**Scientist:** The target is the head tail connector from unclassified Caudoviricetes: MVTLEDAKLYLGIDYEDAAVTANVQAALAAAEQTVRGAVGRDVDIYLRDDPRVDMLTQIYLDDLYSNRGTSAKVASATRQLVASMELQLRLELRKAREAAGDGV

The starting antibody Fv, numbered sequentially along each chain, with H: and L: marking its residues and target residues unprefixed, is: VH: QVQLVQSGGEVKKPGASVKVSCKASGYDFTRSSSSWVRQAPGQGLEWMGWINTNIDETKYAQKVQGRVSMTIDTHTSTANMELRSLRSDDTAVYYCAKRYPYTSSDYDDLYRAVWGQGTTVTVSS VL: DVVMTQSPLSLPVTLGQPASISCRSSQSVEDTFGENYLSWFQQRPGQSPRRLIYKDEPDGSGVPDRFSGSGSGTDFTLKISRVEAEDVGVYYCMQNETFPRTFGGGTKVEIK

Backbone model:
């Protein structure tokens, strides 16, 4: 799971500022929602500690924070990596959900 | 055949706690999931929560969050649900449910779901 | 929470005739592959519930083939092709696409 402290470190922020902290929190929340939309709503339950989920969250965090209010062009190789990772995680989420069972 | 046998009905006063047990017979209650569902008199089904020891996860419905604890005791093949700070609107039949794991060549066993008989909890002042 | 709305609340039916129960969710219950995490349960009078349909398929070989589920996204239907006396009871839809899992309000099927 990507914490606020992890998010700041990933973005290279090593100082305290209330406005900056609020902006990082908003970008992290948006990144988490983007991951849930791309992979599945229960990703944080079934894939809680998957490092690929953390990596994907950090990629979206950087895009959303660094490109505030502007259209971002992510490198073609990064887009391909993101698409491949999303598909892998979607498959892993389905597999993990079925293995866990719904109890009913 | 596998059965889930629940503890007997209880009458409680507001503010008390209740613990409902659900014991599996005919199957090893190892790493698994269990759900709890309640039904107030004349009302529909309400999902209360889910516990999965395989992935070490527990989820509760918002309405009971903070007042409920669900556990599984693998040594006794028993799932337990404790509901604290009881209110009159907690009066309901409480069901446990479990879906047994696959491992059989019999396709029906793959999809077997078992519900307990229900435990009536009455909260009255 | 995902709100599941069933209609009708009560469904009087004639033996041997078809019956149809509707369930609508407040948001899509499709996963990212387009599979619908929507279940149907039957509760006969005085009995515990049982699951009939999971992701548009019968939940085991013990479910009569007169029961079928269909729908997608937010709109789902349980159909009974020819109602039998043992089909009396309350039917519930439930989504398990996300937590918390949520049930519909139920549809009571009665023989007229």
């Amino acid at each position: 799971m990507v914490t606020l402290e992890d998010a700041k470190l990933y973005l290279g922020i090593d100082y305290e500022d209330a406005a900056v902290t609020a902006n990082v929190q908003a970008a992290l929340a948006a990144a988490e929602q983007t991951v849930r939309g791309a992979v599945g709503r229960d990703v944080d339950i079934y894939l809680r500690d998957d490092p690929r989920v953390d990596m994907l969250t950090q990629i979206y965090l950087d895009d959303l924070y660094s490109n505030r209010g502007t259209s971002a062009k992510v490198a073609s190789a990064t887009r391909q990596l993101v698409a491949s990772m999303e598909l892998q995680l979607r498959l892993e989420l389905r597999k993990a959900r079925e293995a866990a069972g719904d109890g009913v | 055949q596998v059965q889930l046998v629940q503890s007997g009905g209880e009458v409680k006063k507001p503010g008390a706690s209740v613990k409902v047990s659900c014991k599996a017979s005919g199957y090893d209650f190892t790493r698994s999931s269990s759900s709890w569902v309640r039904q107030a008199p004349g009302q529909g089904l309400e999902w209360m929560g889910w516990i999965n020891t395989n992935i070490d996860e527990t989820k509760y419905a918002q309405k009971v969050q903070g007042r409920v604890s669900m556990t599984i005791d693998t040594h006794t093949s028993t799932a337990n649900m404790e509901l604290r700070s009881l209110r009159s609107d907690d009066t309901a039949v409480y069901y446990c449910a479990k879906r047994y794991p696959y491992t059989s060549s019999d396709y029906d066993d793959l999809y077997r779901a078992v519900w307990g008989q229900g435990t009536t909890v009455t909260v009255s002042s | 929470d995902v709100v599941m709305t069933q209609s009708p609340l009560s469904l009087p039916v004639t033996l041997g005739q078809p019956a149809s129960i509707s369930c609508r969710s407040s948001q899509s219950v499709e996963d990212t592959f387009g599979e619908n995490y929507l279940s149907w349960f039957q509760q006969r009078p005085g009995q515990s519930p049982r699951r009939l349909i999971y992701k548009d398929e019968p939940d085991g070989s013990g479910v009569p083939d007169r029961f079928s589920g269909s729908g997608s996204g937010t709109d789902f239907t349980l159909k009974i092709s020819r109602v039998e006396a043992e089909d009396v009871g309350v039917y519930y839809c439930m989504q398990n696409e996300t937590f918390p899992r949520t049930f519909g309000g139920g549809t009571k099927v009665e023989i007229k």

All structures and outcomes here are computed predictions, not laboratory measurements.

What does L:S28V/L:F33Y do?

**Colleague:** The modelled interaction gets weaker. L:Val28 keeps the backbone hydrogen bond to Arg41. But where L:Phe33 lies against Leu87, Arg90, Leu91 and Arg94, tyrosine reaches only Arg90. Its hydroxyl may be a poor match for this helical patch of leucines and arginine stems.

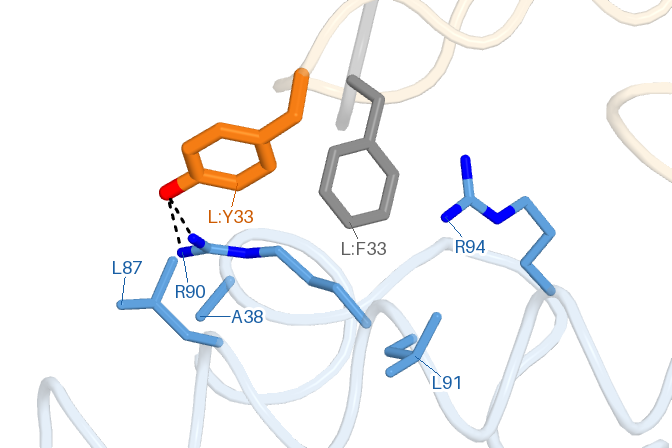
L:F33Y is shown with the old side chain gray, the new one orange, and target residues including Leu87, Arg90, Leu91 and Arg94 blue. Throughout, dashed lines are the polar contacts of just the one model drawn; the text follows the consensus of the predictions, so the two can differ.

**Scientist:** And H:W50I/L:F33D, again on the starting template?

**Colleague:** It becomes far weaker, with no reliable predicted pose. H:Trp50 normally rests on Ile45 and Tyr46 and hydrogen-bonds to the Gly101 backbone, a bond isoleucine's side chain cannot make. Aspartate also brings charge near the leucines. Either could be responsible.

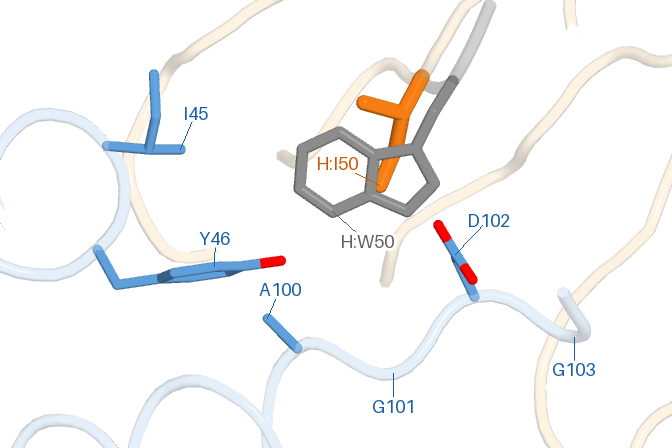
H:W50I is shown near Ile45, Tyr46 and Gly101.

**Scientist:** What about L:F33L/L:M94V/L:E97Q?

**Colleague:** The modelled interaction gets stronger, and this becomes the template. L:Leu33 still covers Arg90, Leu91 and Arg94, though not Leu87. L:Val94 only grazes Val104, and L:Gln97 gives up the Arg41 salt bridge. Elsewhere, H:Ser35 gains a hydrogen bond to Asp102, and H:Arg99 one to the Glu98 backbone. The substituted residues mostly lose contacts, so theirs don't explain the gain.

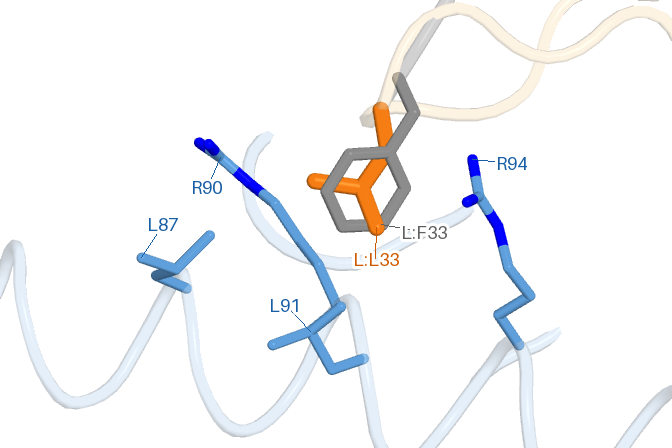
L:F33L is shown beside Leu87, Arg90, Leu91 and Arg94.

**Scientist:** From there, H:S33D/H:R99F/L:L33A?

**Colleague:** Predicted binding is much weaker, and the placement is uncertain. In the template, H:Ser33 and H:Arg99 hydrogen-bond to the target's backbone near its tail. Aspartate might repel Asp102, phenylalanine cannot supply arginine's bond, and alanine offers less hydrophobic surface than leucine.

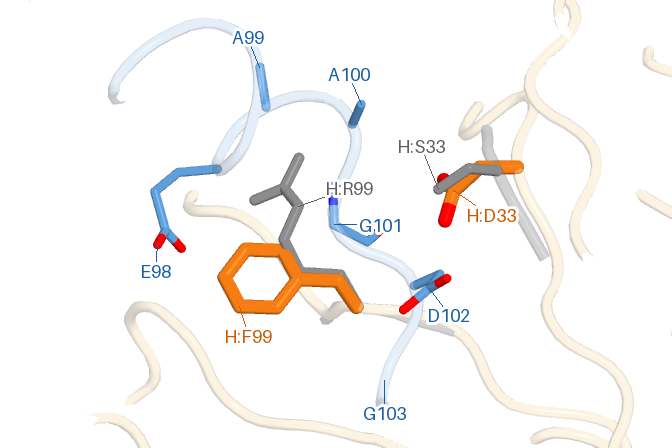
H:R99F and H:S33D are overlaid on the template's pose near Glu98 through Gly103.

**Scientist:** How does L:T32I/L:Y54H fare?

**Colleague:** It weakens the modelled interaction. L:Ile32 adds contact with Ala38 but loses threonine's hydrogen bond to the Val39 backbone. L:His54 loses tyrosine's bond to Glu98 and merely brushes Val104. The extra nonpolar contact apparently doesn't compensate.

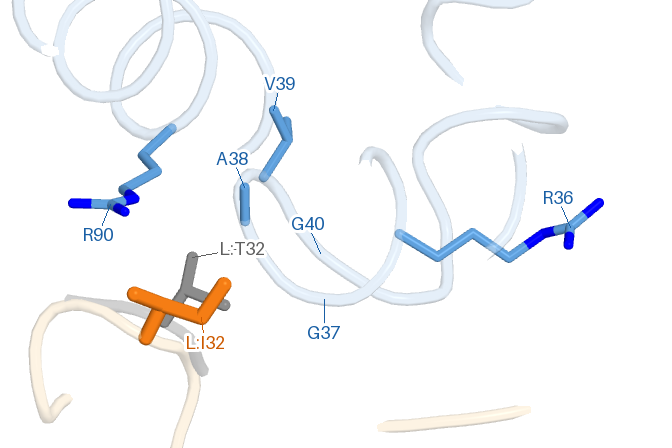
L:T32I is shown with Ala38, Val39 and Arg90.

**Scientist:** What happens with H:S33L/H:I55V?

**Colleague:** The computed interaction is weaker. H:Leu33 touches Asp102 but drops serine's hydrogen bonds to the Ala100 and Gly101 backbone, while H:Val55 keeps Tyr46 and adds Ile45. That suggests the missing hydroxyl matters, though the trial doesn't isolate it.

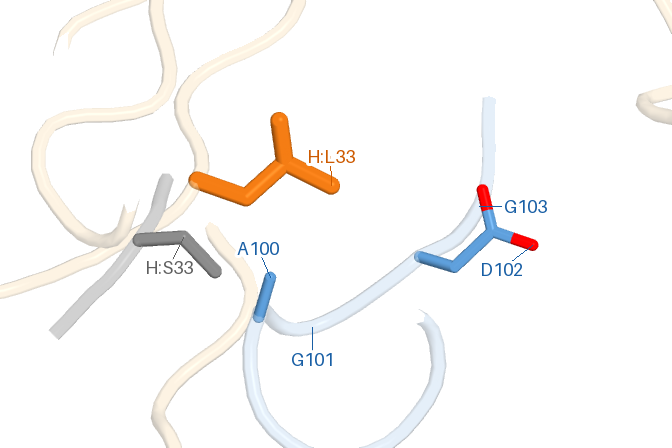
H:S33L is shown beside Ala100 through Gly103.

**Scientist:** And H:I55V/H:E57L?

**Colleague:** That pair also makes the modelled interaction weaker. H:Val55 trades Tyr46 contact for a backbone hydrogen bond to Arg48. H:Leu57 stays against Ile45 but cannot form glutamate's salt bridge with Arg48, a plausible cost.

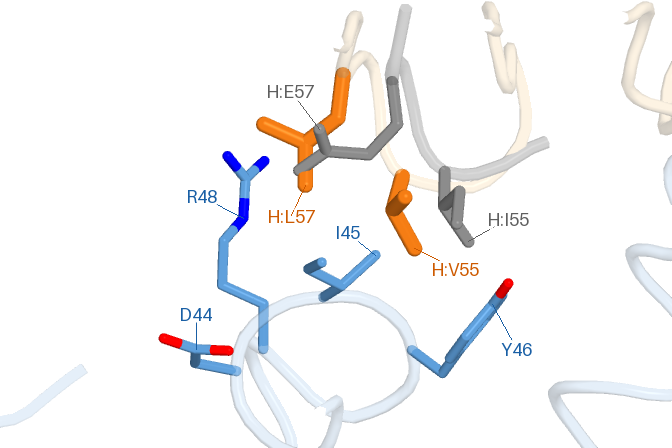
H:E57L and H:I55V are shown near Ile45, Tyr46 and Arg48.

**Scientist:** What comes of L:E35M/L:Y54N?

**Colleague:** A far weaker predicted interaction. L:Glu35 forms a salt bridge with Arg94, and L:Tyr54 hydrogen-bonds to Glu98. Neither replacement keeps a lasting target contact. This charged helix seems to need polar partners that can reach it.

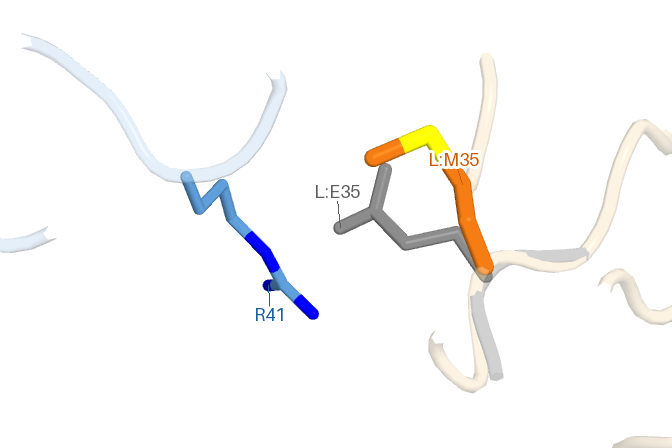
L:E35M is shown with Arg41, the old binder superimposed on the new pose.

**Scientist:** How about H:N52H/H:Y111N/L:L33A?

**Colleague:** The modelled interaction weakens sharply, leaving no trustworthy pose. In the template, H:Asn52 hardly reaches Ala100 and H:Tyr111 has no persistent contact. Trimming L:Leu33 is therefore the likeliest suspect, although the others could alter loop shape.

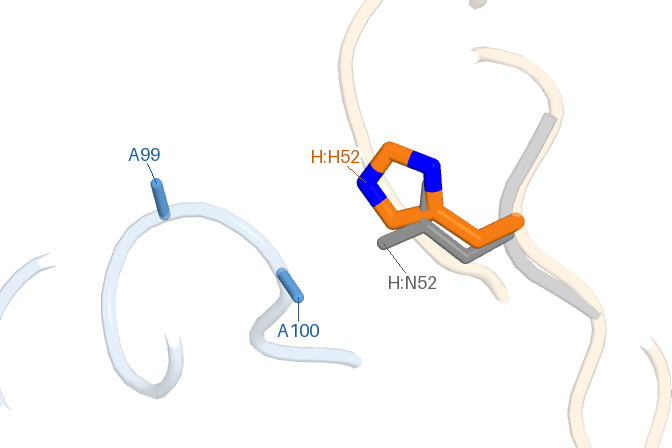
H:N52H is overlaid on the template's pose beside Ala99 and Ala100.

**Scientist:** And L:L33T/L:K55D/L:F99S?

**Colleague:** Expected binding is again far weaker, without a dependable arrangement. Aspartate replaces the lysine paired with Glu98, probably turning attraction into repulsion. Small polar residues also replace the leucine on the helix and the phenylalanine on Ile45 and Tyr46.

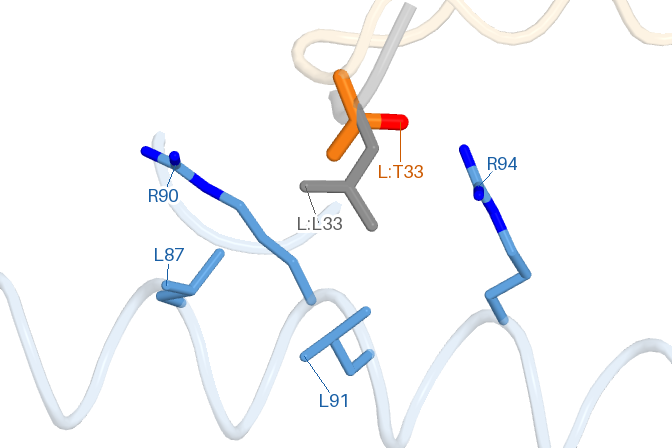
L:L33T is overlaid on the template's pose near Leu87, Arg90, Leu91 and Arg94.

**Scientist:** What does H:I55V/L:T32K/L:R101F give?

**Colleague:** A weaker modelled interaction. H:Val55 keeps Tyr46 and adds a backbone bond to Arg48, while L:Lys32 bonds to the backbone of Gly37 instead of Val39. L:Phe101 removes a positive charge near Arg97, but also the hydrogen bond to Tyr46. Any relief from repulsion seems outweighed.

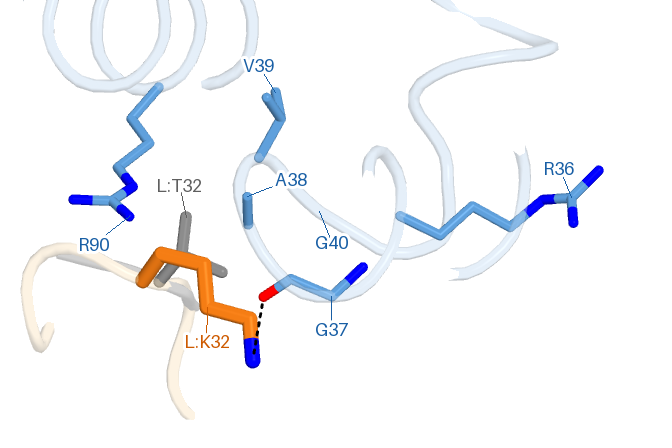
L:T32K is shown with Gly37, Val39 and Arg90.

**Scientist:** What about H:R99H/L:E35W?

**Colleague:** Predicted strength is about unchanged, so the template stays. H:His99 hydrogen-bonds to Glu98, replacing arginine's bond to its backbone, and adds Asp102 contact. L:Trp35 loses the Arg94 salt bridge but lies against Arg94 and Glu98. Gains and losses may cancel.

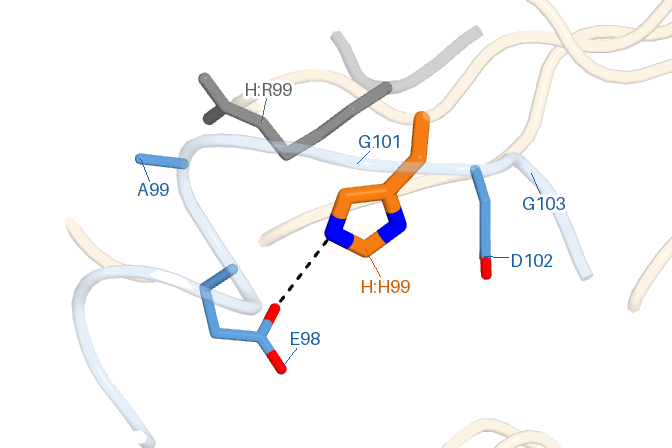
H:R99H is shown near Glu98, Gly101 and Asp102.

**Scientist:** And H:A97G/H:Y111L/L:Q27A?

**Colleague:** The modelled interaction gets weaker. H:Gly97 lacks the methyl group and loses Gly103, and L:Ala27 cannot keep glutamine's hydrogen bond to Arg41. Neither residue at H:111 holds the target steadily, so the other substitutions offer the simpler explanation.

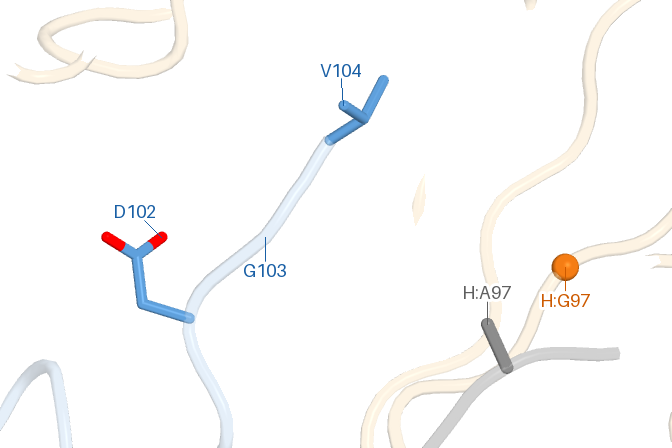
H:A97G is shown beside Asp102, Gly103 and Val104.

**Scientist:** How does L:T32N/L:R101Y compare?

**Colleague:** Computed binding comes out weaker. L:Asn32 bonds to the Gly37 and Ala38 backbone rather than Val39. L:Tyr101 bonds to Asp102 rather than Tyr46, and H:Trp50 loses Ile45. New hydrogen bonds apparently need not make up for displaced ones.

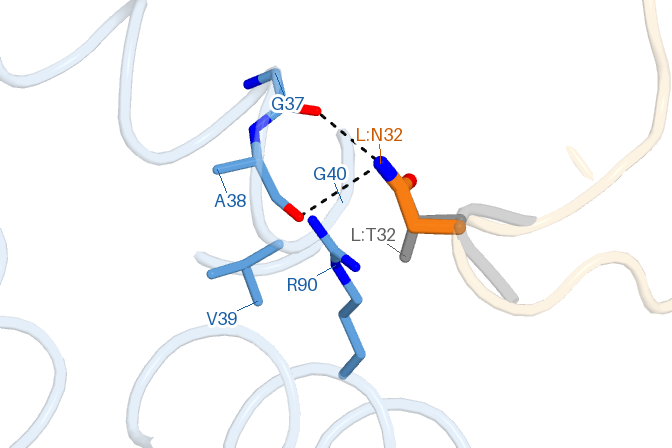
L:T32N is shown with Gly37, Ala38, Val39 and Arg90.

**Scientist:** What follows from H:A113L/L:T32D?

**Colleague:** The modelled interaction weakens. H:Leu113 touches Gly103 just as alanine does. L:Asp32 leaves Val39 for the Gly40 backbone and forms no salt bridge with neighbouring Arg90. H:Trp50 also loses Ile45 and Tyr46, which may contribute.

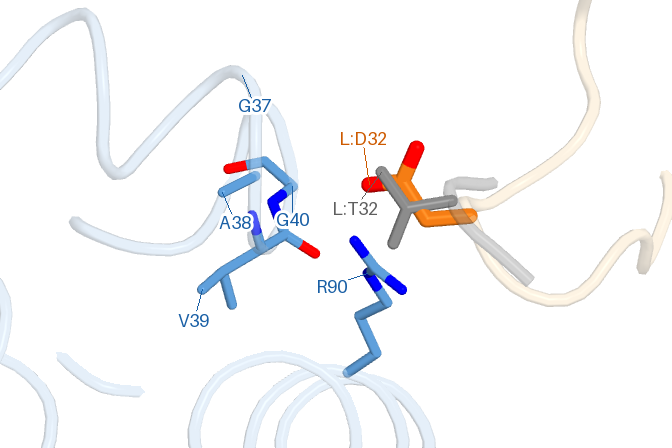
L:T32D is shown near Val39, Gly40 and Arg90.

**Scientist:** And H:R99P/L:Y37Q?

**Colleague:** The modelled interaction grows stronger, and both substitutions enter the template. H:Pro99 gives up the bond to the Glu98 backbone but sits against Asp102 as well as Gly101. L:Gln37 loses tyrosine's Glu98 bond and only skims Arg97, while H:Asn52 regains its bond to the Ala100 backbone. Proline may stiffen the loop around the target's tail, but the contacts alone don't explain the gain, and neither substitution is tested alone.

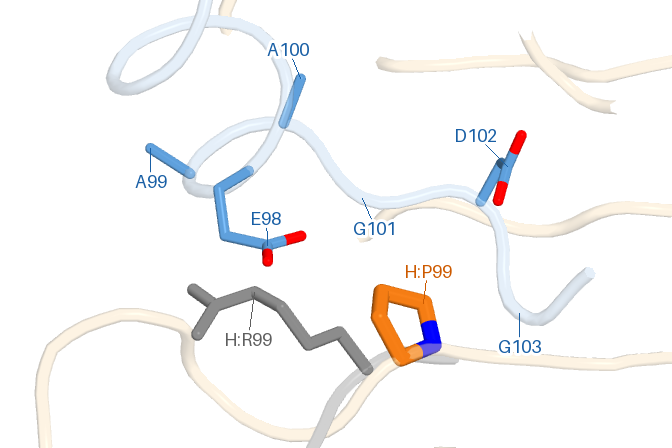
H:R99P is shown beside Glu98 through Gly103.

**Scientist:** Which design is best overall?

**Colleague:** The one carrying H:R99P/L:F33L/L:Y37Q/L:M94V/L:E97Q. Its modelled interaction is far stronger than the starting design's, with moderate confidence in the interface. Its sequence is: VH: QVQLVQSGGEVKKPGASVKVSCKASGYDFTRSSSSWVRQAPGQGLEWMGWINTNIDETKYAQKVQGRVSMTIDTHTSTANMELRSLRSDDTAVYYCAKPYPYTSSDYDDLYRAVWGQGTTVTVSS VL: DVVMTQSPLSLPVTLGQPASISCRSSQSVEDTLGENQLSWFQQRPGQSPRRLIYKDEPDGSGVPDRFSGSGSGTDFTLKISRVEAEDVGVYYCVQNQTFPRTFGGGTKVEIK

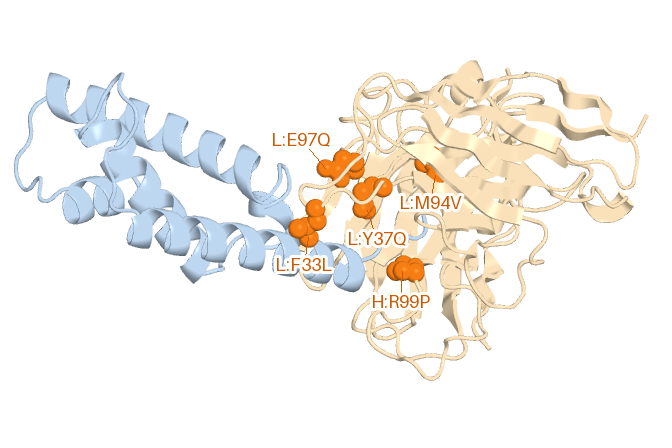
The final complex is shown with the target pale blue, the binder pale orange, and side chains that differ from the start as orange spheres.

**Scientist:** So what does this target want from a binder?

**Colleague:** Substitutions always come in groups here, so individual preferences are inferred. Along the helix, the predictions favor a sizeable hydrophobic residue such as L:Leu33 against Arg90, Leu91 and Arg94. Around it, acidic L:Asp31 and L:Glu35 meet Arg94, though tryptophan at L:35 appears tolerable, and L:Tyr54 and L:Lys55 meet Glu98.

On the neighbouring stretch, they favor L:Thr32 bonding to the Val39 backbone, aromatic H:Trp50 and L:Phe99 over Tyr46 and Ile45, L:Arg101 bonding to Tyr46, and acidic H:Glu57 opposite Arg48. Around the tail, they favor compact residues: H:Ser33, H:Ala97, H:Pro99 and L:Val94.

They disfavor variants with tiny or polar residues at L:33, reversed charge at L:55, shorter side chains at L:54, or replacements for the small hydroxyl residues L:Thr32 and H:Ser33.